# Side-chain changes in a minibinder against ATP synthase assembly factor 1

The target is ATP synthase mitochondrial F1 complex assembly factor 1 from Pentapetalae, possibly a single domain of it. Its binding site spans several strands and the neighbouring helices and loops.

Target sequence: MKAKLYHLLEHRASECRYFVIPLWRGSGYTTMFIQGLEDYKARGTQAAPYFTVSFYTEFAESKDLVLIRGDVVFTSKLTDSEAKWLLEAAQSFYLNDARYKLVERFNRQTHDFEFKDVLQVLDMPIL

Starting 68-residue minibinder: MKKLYKTYDTPPLPGVLPDNYPTGKVRTIVEADNEEELEIYEEFIEKFPSAKFQLQLLIFPLFFSLSR

The predicted pose of the binder on its target:
Amino acid sequence: MKAKLYHLLEHRASECRYFVIPLWRGSGYTTMFIQGLEDYKARGTQAAPYFTVSFYTEFAESKDLVLIRGDVVFTSKLTDSEAKWLLEAAQSFYLNDARYKLVERFNRQTHDFEFKDVLQVLDMPIL
Amino acid sequence: MKKLYKTYDTPPLPGVLPDNYPTGKVRTIVEADNEEELEIYEEFIEKFPSAKFQLQLLIFPLFFSLSR
């Protein structure tokens, strides 16, 4: 990604440290919890993440390029299609202004947060 | 703009708690805007010991399903 987009994403994810997104699994969805690596380390031993999105800035100044890699930790638990979707969806909530408003609400006005609004912006069935 | 995606089997990511990674390979997906970026990825993918920033996606404690 371009360095400017990375700095926006990193800033927003640092300001609003937590979020939840659905992963469609056949007849329903599983809710994925998003957090930063430092928050994960601070909580001590927890269940391993299913997926990670890692950002590498070594070429940001020289090439205007931030490298993005997703890692499926439990290869029997996620398909390549699901991993691709998670990689795109996770970024979109910090880069898309309308989607980021839901992230802000989750972190700053949690009592007003409704998960159905997340389903709506993703064009998923509302149950 | 159409993005390129490529998958690899890679060693486990460094820099997280040991109990959170399998001892075998993980499956990595990379995202690039063009073939030049993808070539940079292929040259780079195993050299960097830690990311500058990382998001982690965990299963939320409650399971949700389609139901009325």

All complexes here are computed models, so every outcome is a prediction rather than a measurement. Each candidate is made from the running best. Residues belong to the binder unless marked as the target's.

## F to M at position 48, Q to S at position 54

Helix residue F48 rests against target Y56 and E58. Q54, in the third strand, touches target L37 and T52 and hydrogen-bonds to target S54. The pair is predicted to be beneficial and becomes the running best.

M48 contacts target Y56 and L67, while S54 keeps the bond to target S54 and adds one to the backbone of target V53. A small hydroxyl may suit this strand edge, though either change could be responsible.

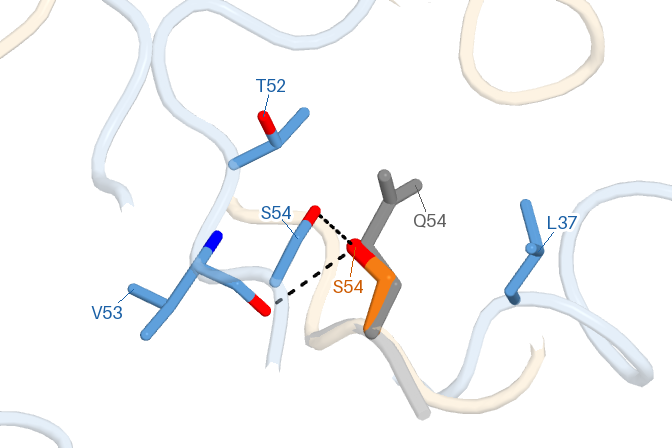
Q to S at position 54 beside target L37, T52, V53 and S54, with the old side chain gray, the new orange and the target blue. Throughout, dashed lines are the polar contacts of just the one model drawn; a bond that most other predictions lack is treated as absent in the text.

## T to L at position 10, P to Q at position 12, L to W at position 58

T10 hydrogen-bonds to target R69, which P12 only grazes. Third-strand L58 lies against target Q35, Y40, Q46 and P49. This candidate is predicted to be deleterious. L10 cannot make the side-chain bond, and W58 leans on target F33 and P49 instead, perhaps too bulky for the leucine's place.

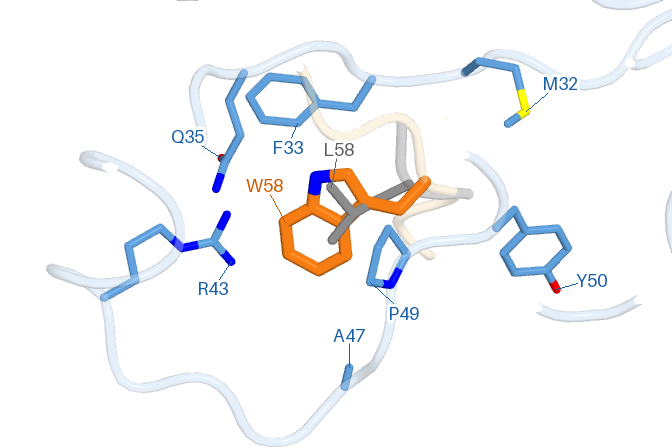
L to W at position 58, with target F33, Q35 and P49.

## E to Q at position 31, F to E at position 44, I to F at position 59

Second-strand E31 hydrogen-bonds to target Q91, helical F44 touches target F59, and I59 covers target T30, M32 and Y50. Predicted to be beneficial, these changes are all carried forward.

Q31 adds a backbone bond to target I68, E44 still meets target F59, and binder F59 rests on target T30 and Y50. Longer strand pairing may explain the gain, but no change is isolated.

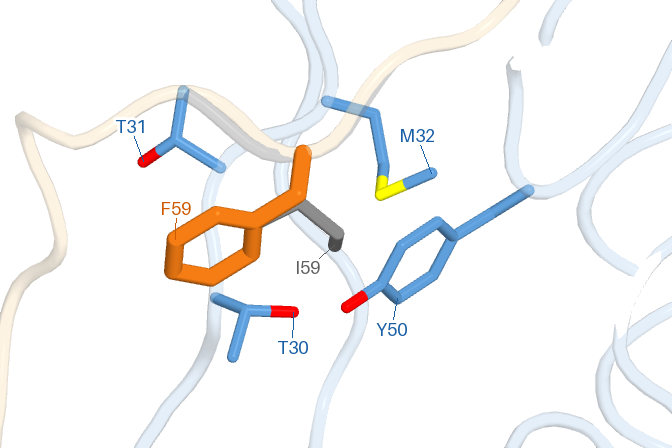
I to F at position 59, with target T30, M32 and Y50.

## P to A at position 18

Loop residue P18 sits against target Y40 and A48. The change is predicted to be deleterious. A18 has no lasting contact, and neighbouring V16 and L17 lose theirs, suggesting that the rigid proline holds this loop in place.

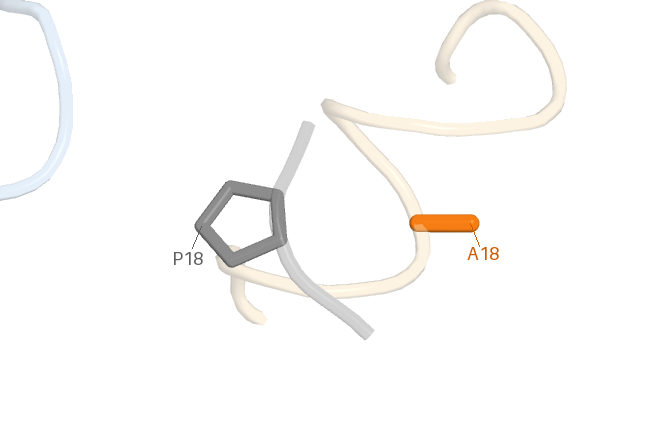
P to A at position 18, with the old binder overlaid on the new pose.

## P to V at position 49, F to Y at position 59, F to M at position 63

P49 touches target Y56, binder F59 meets target T30 and Y50, and F63 has no regular partner. The set is predicted to be neutral and is not kept. V49 only skims target Y56, M63 stays free, and Y59 retains the ring's contacts, apparently with room for its hydroxyl.

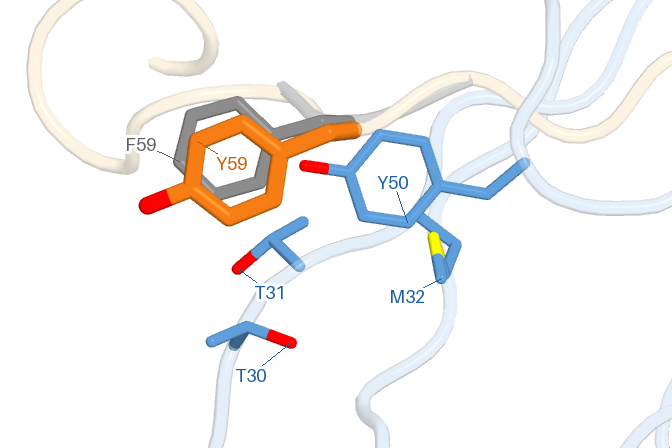
F to Y at position 59, with target T30 and Y50.

## F to I at position 64

In the binder's tail, F64 contacts target F115. Isoleucine is predicted to be neutral, leaving the running best unchanged. I64 gains a backbone bond to target Y29 and touches target L127, seemingly an even trade.

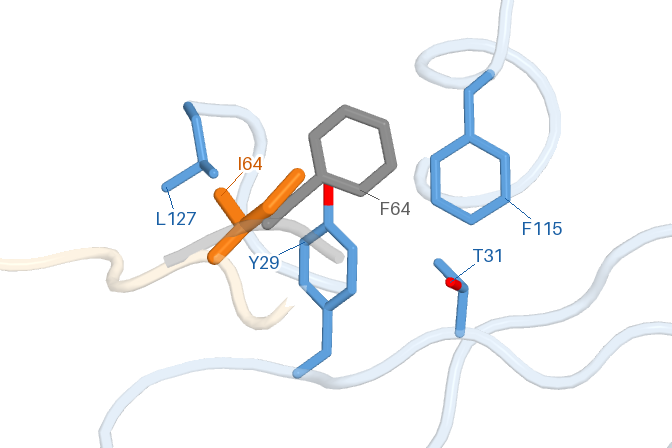
F to I at position 64, with target Y29, F115 and L127.

## L to D at position 58, F to Y at position 64

L58 lies on target Y40, Q46 and P49, and F64 on target F115. The predicted effect is neutral, and neither change is kept. D58 touches target Y50 and preserves the backbone bond to target F33, while Y64 makes only glancing contact. Strand pairing may matter more here than leucine's hydrophobic surface.

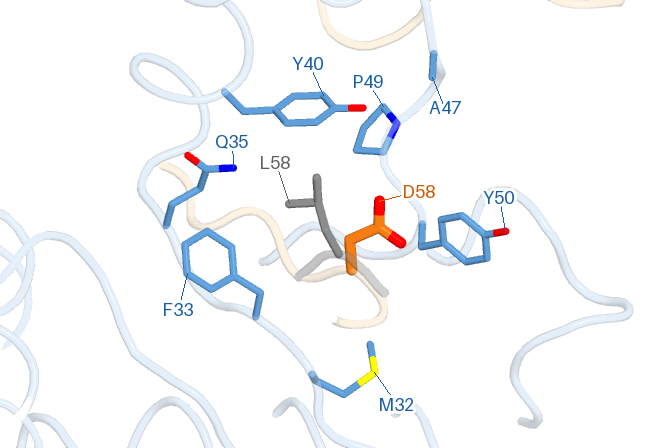
L to D at position 58, with target F33, Y40 and Y50.

## I to D at position 40

From the helix, I40 nestles among target F59, K63 and L67. Aspartate is predicted to be deleterious. It forms a salt bridge with target K63 but loses target L67, so the charge pair probably fails to repay the lost hydrophobic packing.

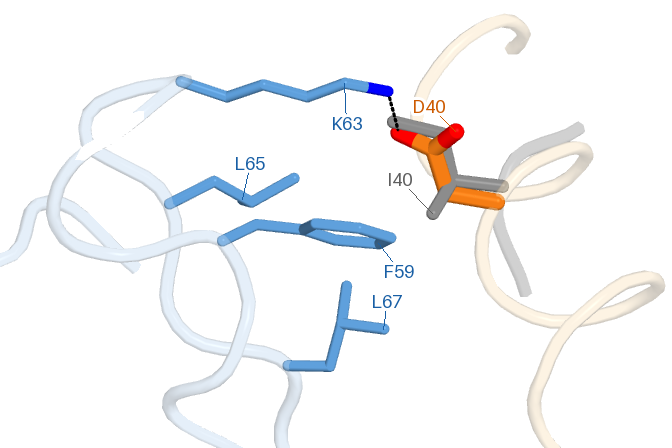
I to D at position 40, with target F59, K63 and L67.

## M to V at position 48, L to V at position 57, L to I at position 58

M48 spans target Y56, L67 and R69. L57 fills a pocket of target I34, F51 and L86, and L58 pairs with the backbone of target F33. Together the changes are predicted to be deleterious.

V48 loses steady contact, and the strand slips, pairing V57 with target V53 and I58 with target Q35. The valines may be too short for the original sites.

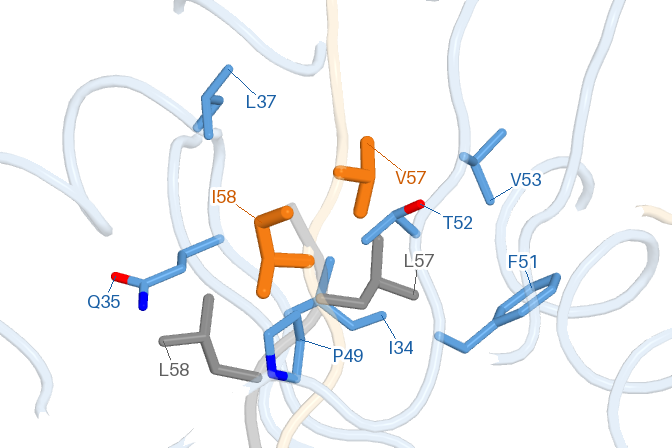
L to V at position 57 and L to I at position 58, overlaid near target I34, Q35 and V53.

## T to R at position 7, Y to F at position 41, I to E at position 45

T7 brushes target D80. In the helix, Y41 hydrogen-bonds to the backbone of target I68, and the I45 backbone bonds to target R69. The combination is predicted to be deleterious. R7 gains a salt bridge with target D80, but F41 moves to target Y56 and those helix hydrogen bonds vanish, which likely outweighs the gain.

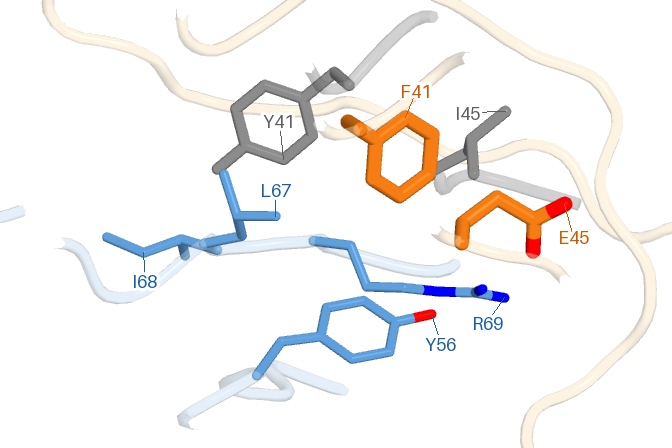
Y to F at position 41 and I to E at position 45, with target Y56, I68 and R69.

## L to W at position 13, L to F at position 57, L to F at position 66

L13 touches target R69, L57 occupies the pocket at target I34 and F51, and L66 lies free. This candidate is predicted to be deleterious.

W13 keeps its partner, F66 finds none, and F57 stays in the pocket, reaching target V53 and A90. Contacts lost by Y5, V16 and L17 may contribute, but the cause is unclear.

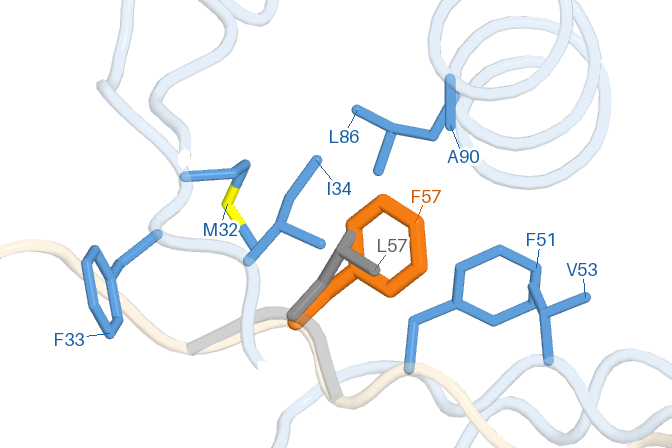
L to F at position 57, with target I34, F51, V53 and A90.

## V to S at position 30, Q to R at position 31, L to P at position 57

V30 grazes target I68 and R69, Q31 bonds to target I68 and Q91, and L57 pairs with the backbone of target Y50 and F51. The changes are predicted to be strongly deleterious.

S30 remains marginal, and R31 gains a salt bridge to target E88 but loses its backbone bond. P57 leaves the pocket for target M32. Lacking an amide hydrogen, proline plausibly breaks the pairing in mid-strand.

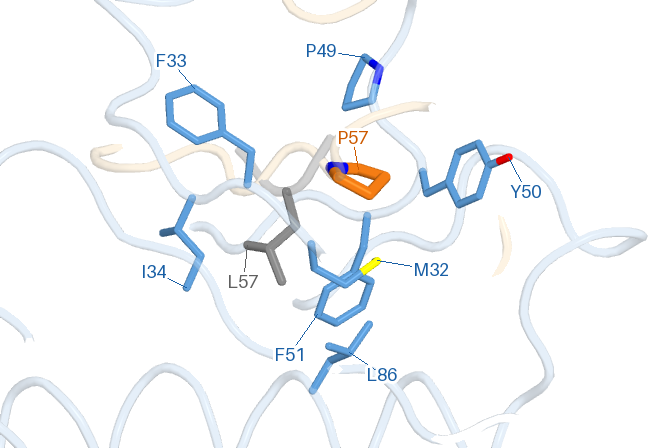
L to P at position 57, with target M32, Y50 and F51.

## R to L at position 27, A to L at position 51

Second-strand R27 forms a salt bridge with target D80, while loop residue A51 hardly reaches the target. The pair is predicted to be deleterious. L27 keeps its backbone bond to target V72, and L51 meets target S54 and Y56, apparently too little to replace the charge pair.

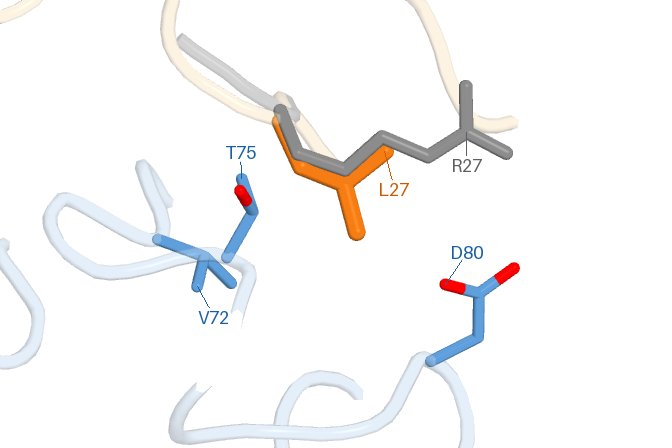
R to L at position 27, with target V72, T75 and D80.

## M to N at position 48

M48 stretches across target Y56, L67 and R69. Asparagine is predicted to be deleterious. N48 merely brushes target R69, suggesting that this patch needs a long nonpolar side chain, consistent with valine's earlier loss of contact.

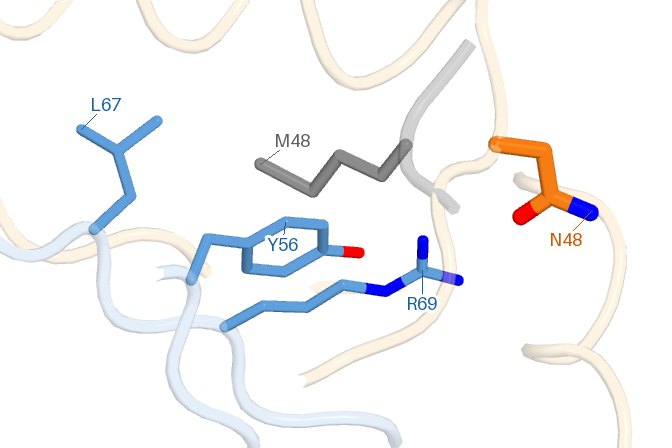
M to N at position 48, with target Y56, L67 and R69.

## S to E at position 67

Tail residue S67 has no persistent target contact. The change is predicted to be neutral and is set aside. E67 is equally unengaged, its charge presumably facing solvent.

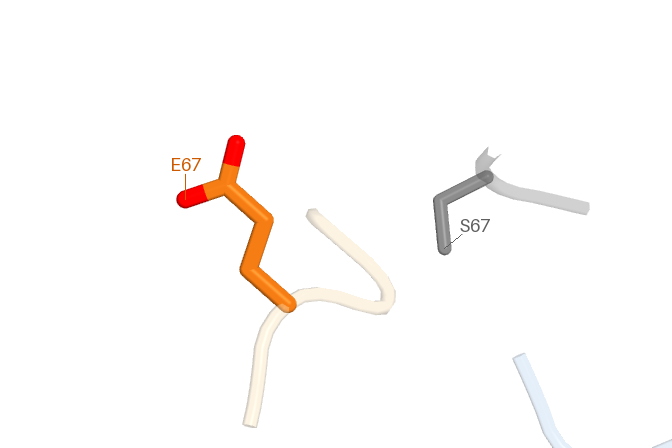
S to E at position 67, with the old binder overlaid on the new pose.

## E to I at position 37, I to L at position 45

Along the helix, E37 touches target L65 and the I45 backbone bonds to target R69. The candidate is predicted to be neutral, so the running best stands. I37 and L45 lie against the same partners, with packing perhaps offsetting the lost hydrogen bond.

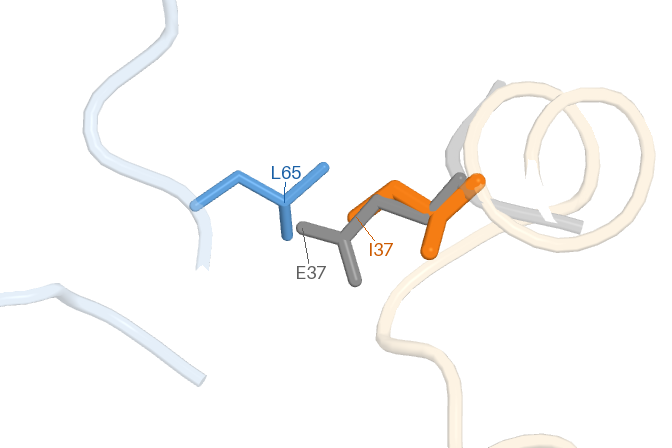
E to I at position 37, with target L65.

## L to E at position 57, L to K at position 58, F to M at position 59

This third-strand stretch fills the pocket at target I34 and F51 and covers target Y40, P49, T30 and Y50. Replacing it is predicted to be deleterious. The pose shifts: E57 loses steady contact, K58 retains little, and M59 lands on target S54. The cost of burying glutamate in a hydrophobic pocket is a likely contributor.

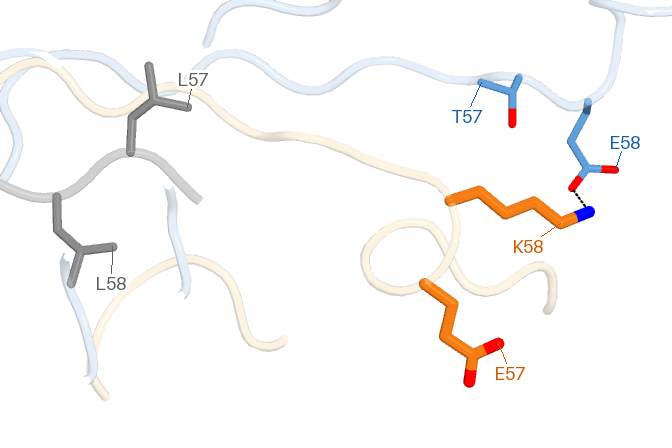
L to E at position 57 and L to K at position 58, overlaid near target T57 and E58.

## Y to Q at position 21, S to I at position 54

Loop residue Y21 hydrogen-bonds to the backbone of target V73, and binder S54 bonds to target V53 and S54. The predicted effect is deleterious. Q21 moves to target A48 and F74, while I54 stays beside target L37. Both lose their side-chain hydrogen bonds, which may explain the decline.

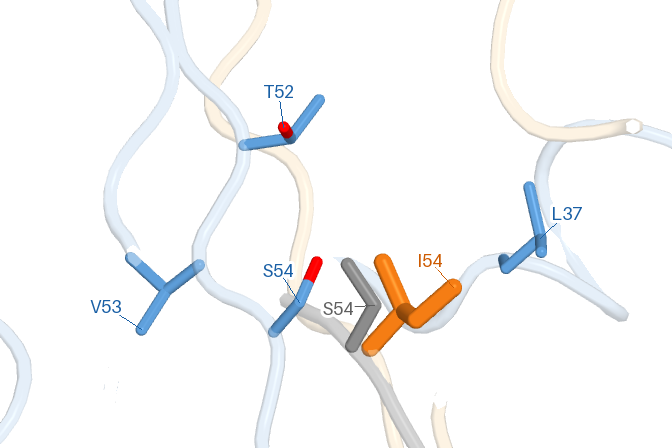
S to I at position 54, with target L37, V53 and S54.

## F to P at position 53

Just before the third strand, F53 lies against target Y6, L9, E10 and A13 and pairs with the backbone of target F55. Proline is predicted to be strongly beneficial and is kept.

P53 itself touches only target Y56, but the strand slides along by two residues. Binder F59 now fills the pocket formerly held by L57, Q56 inherits the bonds to target L37 and S54, and L62 pairs with target T31. Proline cannot donate a backbone hydrogen bond, so it probably discourages the old alignment in favor of a better-fitting one.

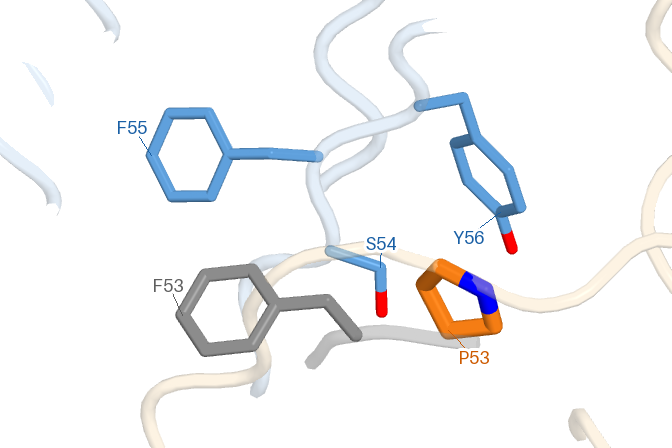
F to P at position 53, overlaid near target S54, F55 and Y56.

## The final design

The best design carries Q31, E44, M48, P53, S54 and F59, and is predicted to be a large improvement on the start.

Final sequence: MKKLYKTYDTPPLPGVLPDNYPTGKVRTIVQADNEEELEIYEEEIEKMPSAKPSLQLLFFPLFFSLSR

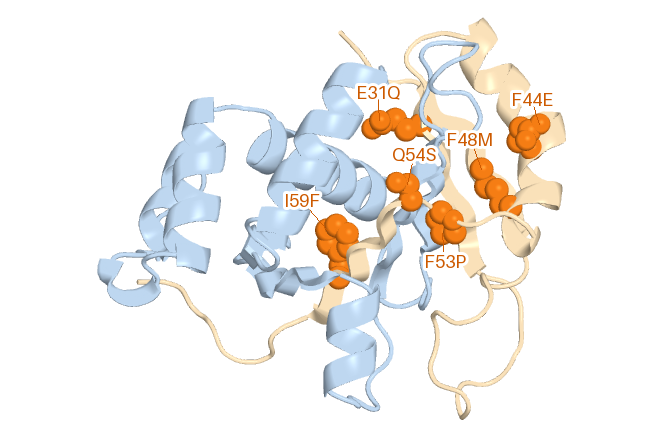
The final complex, with the target pale blue, the binder pale orange and changed side chains as orange spheres.

## What this target wants from a binder

The predictions favor backbone pairing along two stretches: binder positions 27 to 31 against target I68 to V72, and positions 54 to 62 between the target segments T31 to L37 and Y50 to F55. The pocket at target I34 and F51 calls for a sizeable hydrophobic residue, finally binder F59. Context matters, since the candidate placing phenylalanine there from position 57 fares worse, as does the slipped strand carrying V57 and I58.

Elsewhere the models favor a hydrophobic residue at position 40, a long nonpolar one at 48, and proline in the loops at 18 and 53. Combined changes suggest, less firmly, keeping a positive charge at 27 opposite target D80 and hydrogen-bonding side chains at 10, 21, 41 and 54.

The predictions argue against short polar residues at 40 and 48, and probably against charge or proline at the pocket-facing position. The tail changes at 64 and 67 offer little. Because the third-strand changes all precede the final slide, their lessons are best applied to whichever residue faces each target patch.